# Editing a minibinder against a flagellar hook-length control-like protein

The target is the flagellar hook-length control protein-like C-terminal domain-containing protein.

Target sequence: MADSLHQMTAEYVPAQDRILFRVNTQDKLEYRVWLTRRLVRNLWGVAVKSFEAKPEVTEQPRPQVKQAMMSMQHQQAVQSSNFKQKRDTDTKPAPESVTPLLAVATQISQVNETTIRLTFVTAEGKAVNLQLNEDMLHAVCHIMQTAADRAGWDLQLSVGDAAAVPHTEASQVH

Starting minibinder: MSEHSKLQSLKIDEEALEIFKAKLKRNQELVQRIRAELEEDDDDENKRSIKSLEKFFEKFEKKFKEEIKEAKQ

All structures and outcomes here are computed predictions, untested by experiment.

## L53→I + F64→T

With L53→I + F64→T, the binder is predicted to bind more weakly. Both edits lie in helix 2. L53 rests against target V65, whereas I53 meets target Q60 in a shifted pose. T64 gains a hydrogen bond to target Q79, which F64 only grazes, but binder D43 loses its salt bridge to target R62. The starting design remains the incumbent.

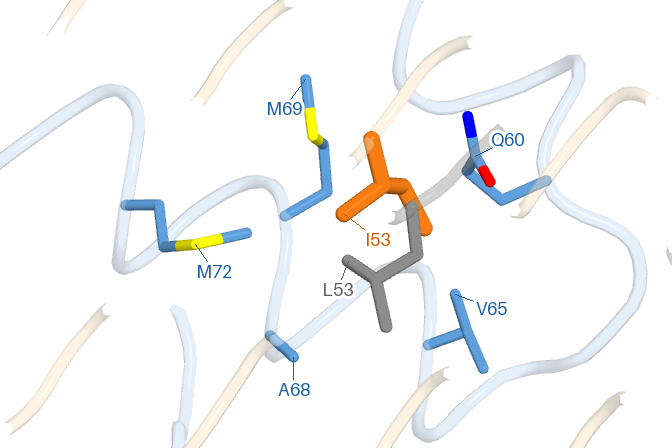
L53→I near target Q60 and V65, with the old side chain gray, the new one orange and target residues blue. Throughout, dashed lines are the polar contacts of just the one model drawn; the discussion ignores those that don't recur across predictions.

## R26→E + L30→Y

R26→E + L30→Y, in helix 1, leaves predicted binding essentially unchanged. Position 26 has no steady target contact with either charge. Y30 keeps leucine's contact with target A68 and also reaches target A163, suggesting room for a ring, though the pair brings no advantage and is not kept.

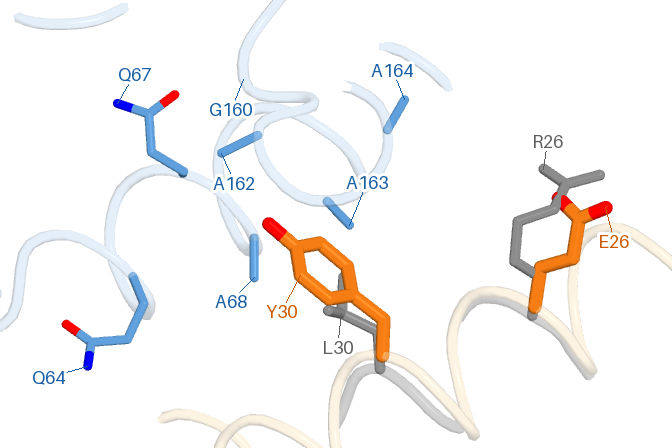
R26→E + L30→Y with target Q64, A68 and A163.

## F20→I + L38→D

The modelled interface deteriorates sharply with F20→I + L38→D. In helix 1, I20 sits more firmly against target Q79, and D38 replaces leucine's packing on target R62 with a salt bridge. The pose shifts, and that arginine loses its salt bridge to binder D43 and its hydrogen bond to binder N46. The new carboxylate may compete with these partners, although neither edit is tested alone. Both are dropped.

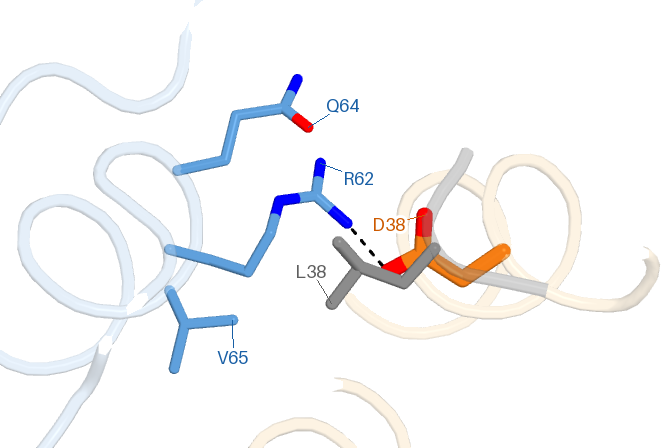
L38→D beside target R62, Q64 and V65.

## A16→R + F20→L

Predicted binding is improved by A16→R + F20→L, both in helix 1. L20 settles against target Q79, which phenylalanine only brushes, and R16 just reaches the same residue, where alanine has no steady contact. Flexible leucine may fit this glutamine better than a rigid ring, but the credit belongs to the pair. Although binder E67 loses contact with target S80 and F83, this design becomes the incumbent.

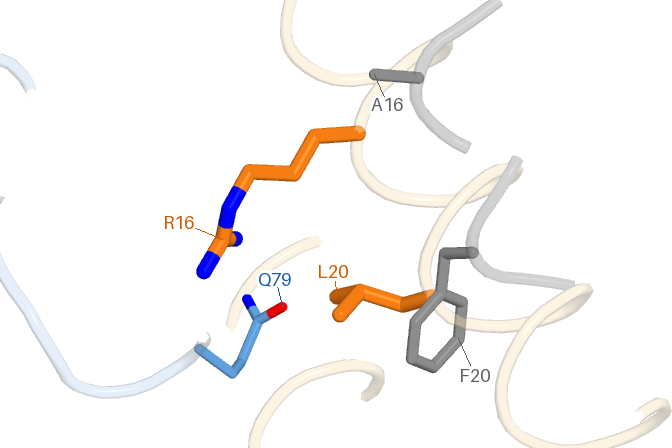
A16→R + F20→L around target Q79.

## L53→V + E70→A

L53→V + E70→A makes no appreciable difference to predicted binding. In helix 2, the smaller valine preserves leucine's hydrophobic contact with target V65, so leucine's full length seems unnecessary. Position 70 has no steady target partner before or after. The incumbent stays.

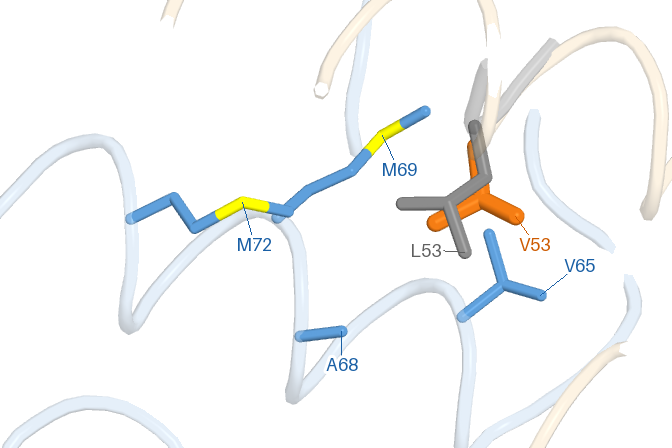
L53→V with target V65, A68, M69 and M72.

## N27→D + F60→I

The design carrying N27→D + F60→I is predicted to bind more tightly and becomes the incumbent. Both positions, one on each helix, stay against target M72. D27 gives up asparagine's hydrogen bond to target Q75, and I60 touches target Q76 instead of Q75. Binder K23 now hydrogen-bonds to target Q75, and binder R26 to target S71. The aspartate may orient these basic neighbours, or removing the ring may make room for the lysine; this step cannot separate the two.

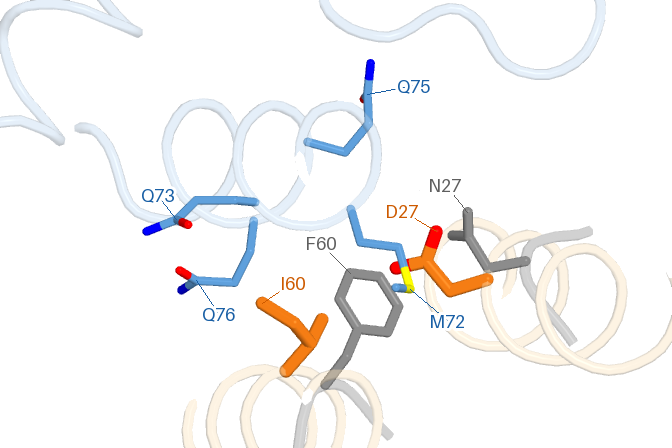
N27→D + F60→I among target M72, Q75 and Q76.

## K59→R + A71→L

Predicted binding holds steady with K59→R + A71→L, in helix 2. Arginine forms a salt bridge to target E56 just as lysine does, so either positive side chain appears to serve. Position 71 has no lasting target contact as alanine or leucine. Neither edit is carried forward.

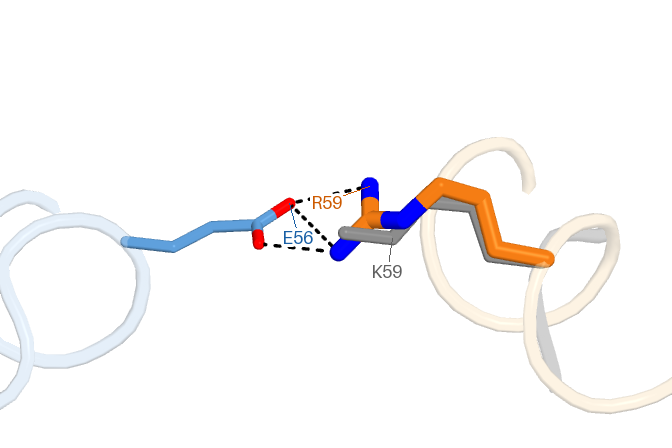
K59→R opposite target E56.

## L38→E + K63→E

L38→E + K63→E reduces predicted binding and is discarded. L38 lightly touches target R62, Q64 and V65, while E38 lies against target P61 and forms a salt bridge with target R62. In helix 2, E63 exchanges lysine's packing against target Q76 for a hydrogen bond. These polar contacts belong to a different pose. As with aspartate earlier, an acid at 38 may draw the binder into a less favorable arrangement.

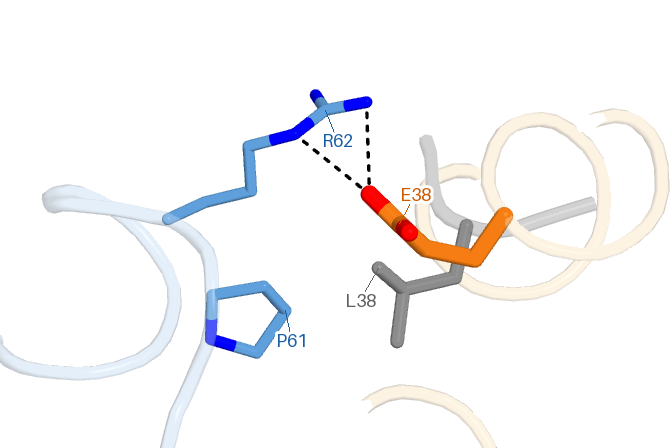
L38→E near target P61 and R62, with the old binder laid onto the new pose.

## F56→I + I60→V

After F56→I + I60→V, the modelled interface deteriorates. The F56 ring on helix 2 spans target E56, M69, M72 and Q73, but isoleucine reaches only the methionines. V60 still meets target M72 and Q76, while binder K23 loses its hydrogen bond to target Q75. Shrinking both side chains probably leaves this hydrophobic patch less well covered. The incumbent stands.

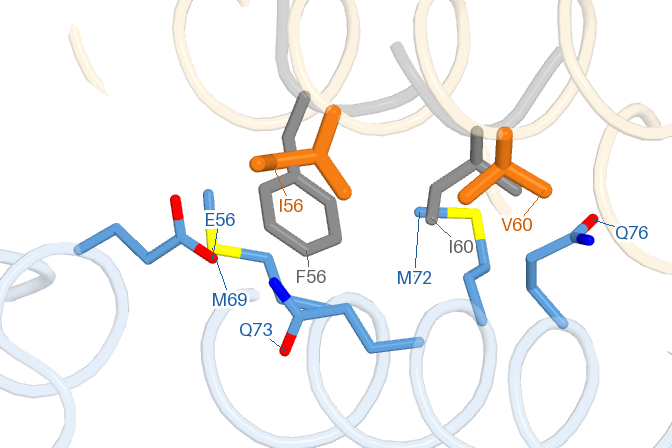
F56→I + I60→V facing target E56, M69, M72, Q73 and Q76.

## M1→S + F64→Y

M1→S + F64→Y is predicted to bind about as tightly as the incumbent. The binder's first residue makes no steady target contact in either form. Y64 retains the ring's packing against target Q76 and Q79 and adds a hydrogen bond to the backbone of target Q76. That bond may only repay the cost of taking the hydroxyl out of water. The pair is not adopted.

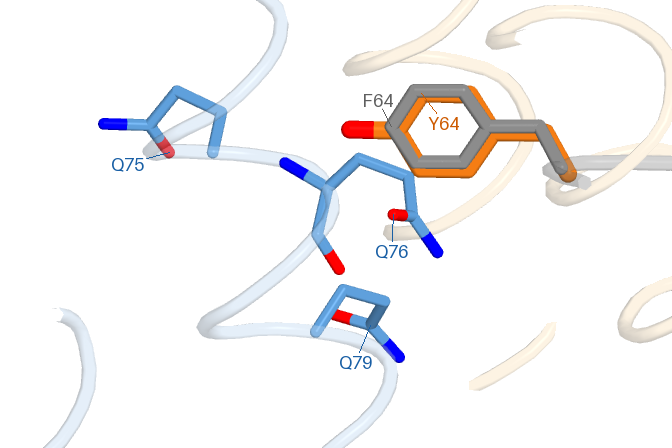
F64→Y alongside target Q75, Q76 and Q79.

## I19→M + F56→Y

Predicted binding is unchanged by I19→M + F56→Y. In helix 1, methionine skims target Q79 much as isoleucine does. Y56 loses contact with target Q73 but still covers target E56, M69 and M72, suggesting that it does most of phenylalanine's job. The incumbent is retained.

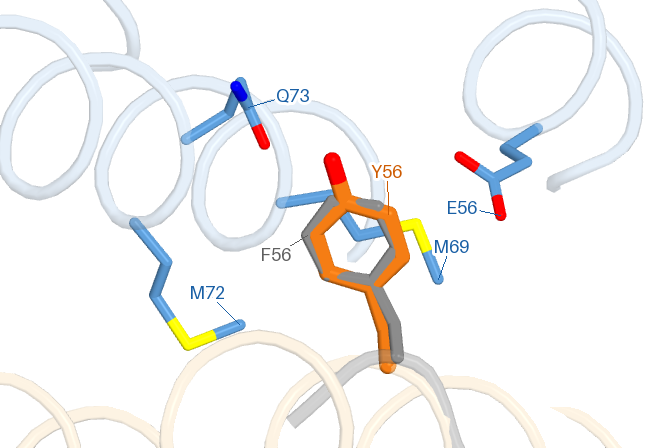
F56→Y with target E56, M69, M72 and Q73.

## E37→S + F56→Y

With E37→S + F56→Y, the modelled interface neither improves nor deteriorates noticeably. Position 37, in helix 1, only grazes target Q64 as either residue. This time Y56 keeps target E56 and M69 but slips off target M72 and Q73. The contacts do not explain why that costs so little. Both edits are left behind.

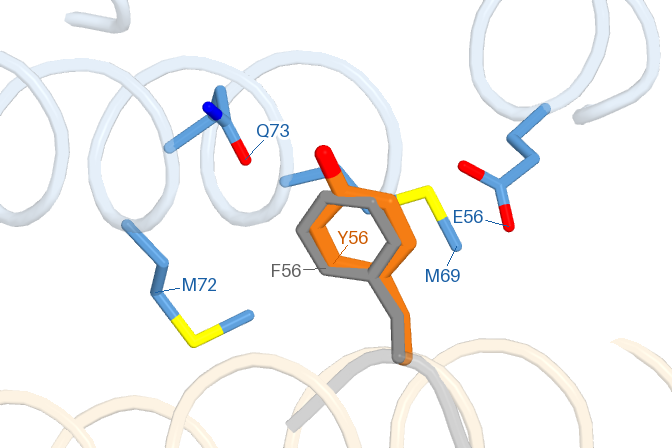
F56→Y near target E56, M69, M72 and Q73.

## D27→H + F57→M

D27→H + F57→M is predicted to bind more weakly, so the incumbent stays. Position 57, in helix 2, goes from firm to faint contact with target M72. H27 keeps target M72 and adds target Q75, but binder K23 and R26 lose their hydrogen bonds to target Q75 and S71, respectively. Either the missing ring or the disturbed polar network could be responsible, and new hydrogen bonds from binder E67 apparently do not compensate.

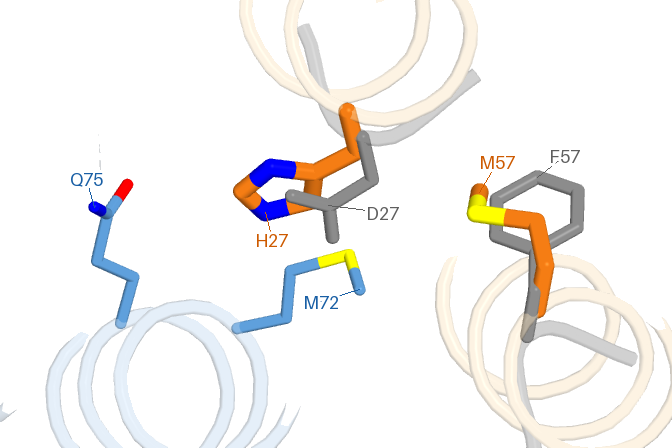
D27→H + F57→M around target M72 and Q75.

## L20→Y + D27→T

Predicted binding is reduced with L20→Y + D27→T. The larger Y20 extends beyond target Q79 to target Q75 and Q76, while T27 stays on target M72 and hydrogen-bonds to target Q75. The pose shifts, and binder K23 loses its hydrogen bonds to target Q75 and Q79. The new side chains may displace the lysine from these glutamines. Neither is kept.

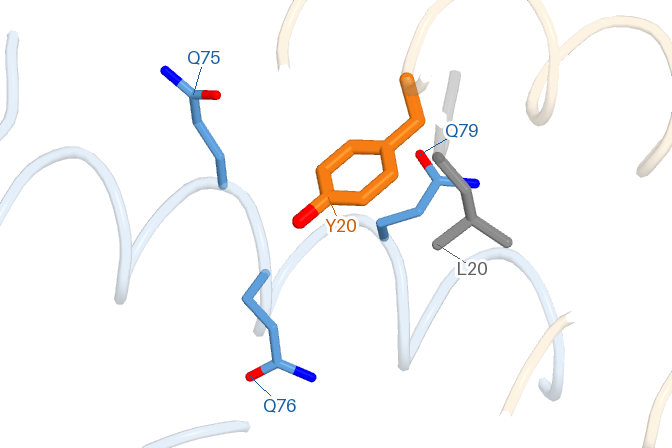
L20→Y near target Q75, Q76 and Q79, with the old binder superimposed on the new pose.

## F56→Y + F57→L

F56→Y + F57→L greatly reduces predicted binding and is rejected. Y56 keeps target M69, M72 and Q73 but leaves target E56. L57 has no steady target contact, whereas F57 presses against target M72, and binder K23 again loses its hydrogen bonds. Because tyrosine at 56 is tolerated in earlier steps, losing the ring at 57 is the likelier cause, though that edit is never tested alone.

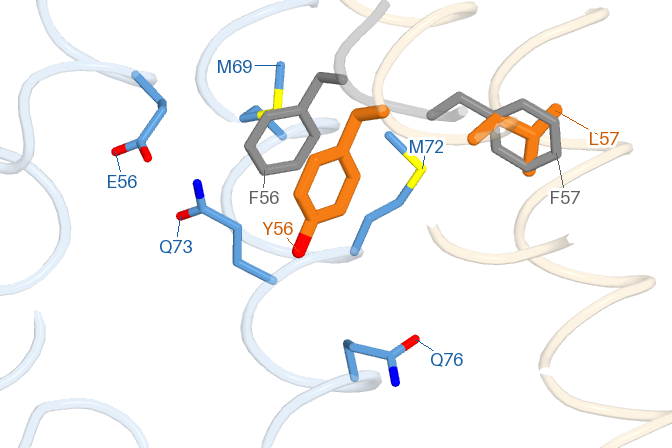
F56→Y + F57→L with target E56, M69, M72 and Q73.

## L30→W + I60→V

The modelled interface deteriorates with L30→W + I60→V, and the incumbent remains. W30 keeps leucine's contact with target A68 and spreads onto target Q67, S71 and A162. Meanwhile V60 scarcely reaches target M72 and Q76, and binder K23 loses its hydrogen bonds to target Q75 and Q79. Both steps containing V60 fare worse, hinting that valine is too short, though tryptophan's bulk may contribute here.

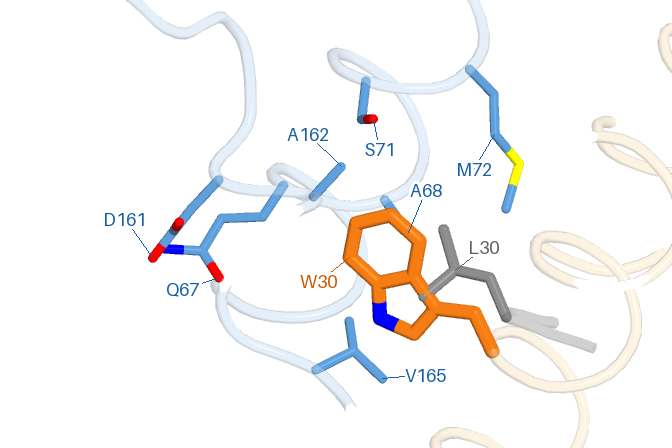
L30→W among target Q67, A68, S71 and A162.

## The final design: A16→R + F20→L + N27→D + F60→I

The best design overall is predicted to bind more tightly than the start, with a confidently modelled interface.

Final sequence: MSEHSKLQSLKIDEERLEILKAKLKRDQELVQRIRAELEEDDDDENKRSIKSLEKFFEKIEKKFKEEIKEAKQ

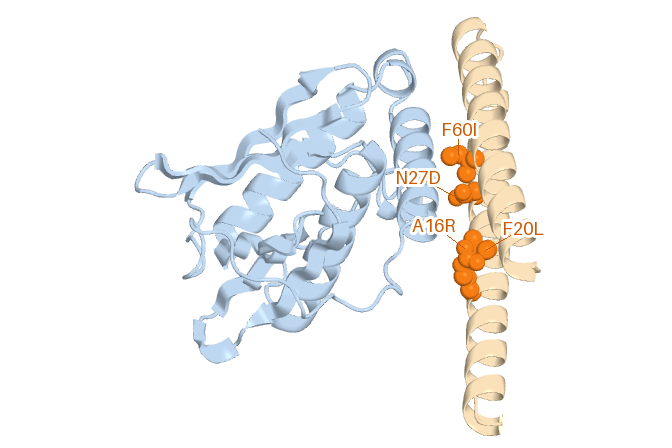
The final complex, with the target pale blue, the binder pale orange and the side chains that differ from the start as orange spheres.

## What this target wants from a binder

The predictions favor hydrophobic cover over target M69 and M72: phenylalanine or tyrosine at binder position 56, phenylalanine at 57 and isoleucine at 60. Leucine or valine at 53 suits target V65, and leucine or tyrosine at 30 suits target A68. Binder L20, introduced with R16, and a ring at 64 lie against target Q79.

Around this core, the models favor binder D27, with K23 free to hydrogen-bond to target Q75 and Q79, and R26 to target S71. A positive side chain at 59 pairs with target E56, while binder D43 and N46 hold target R62.

On evidence from paired edits, the predictions disfavor acids at 38, non-aromatic replacements at 56 or 57, valine at 60, and changes that pull binder K23 off the target's glutamines. Added contacts tend not to help when they displace existing ones.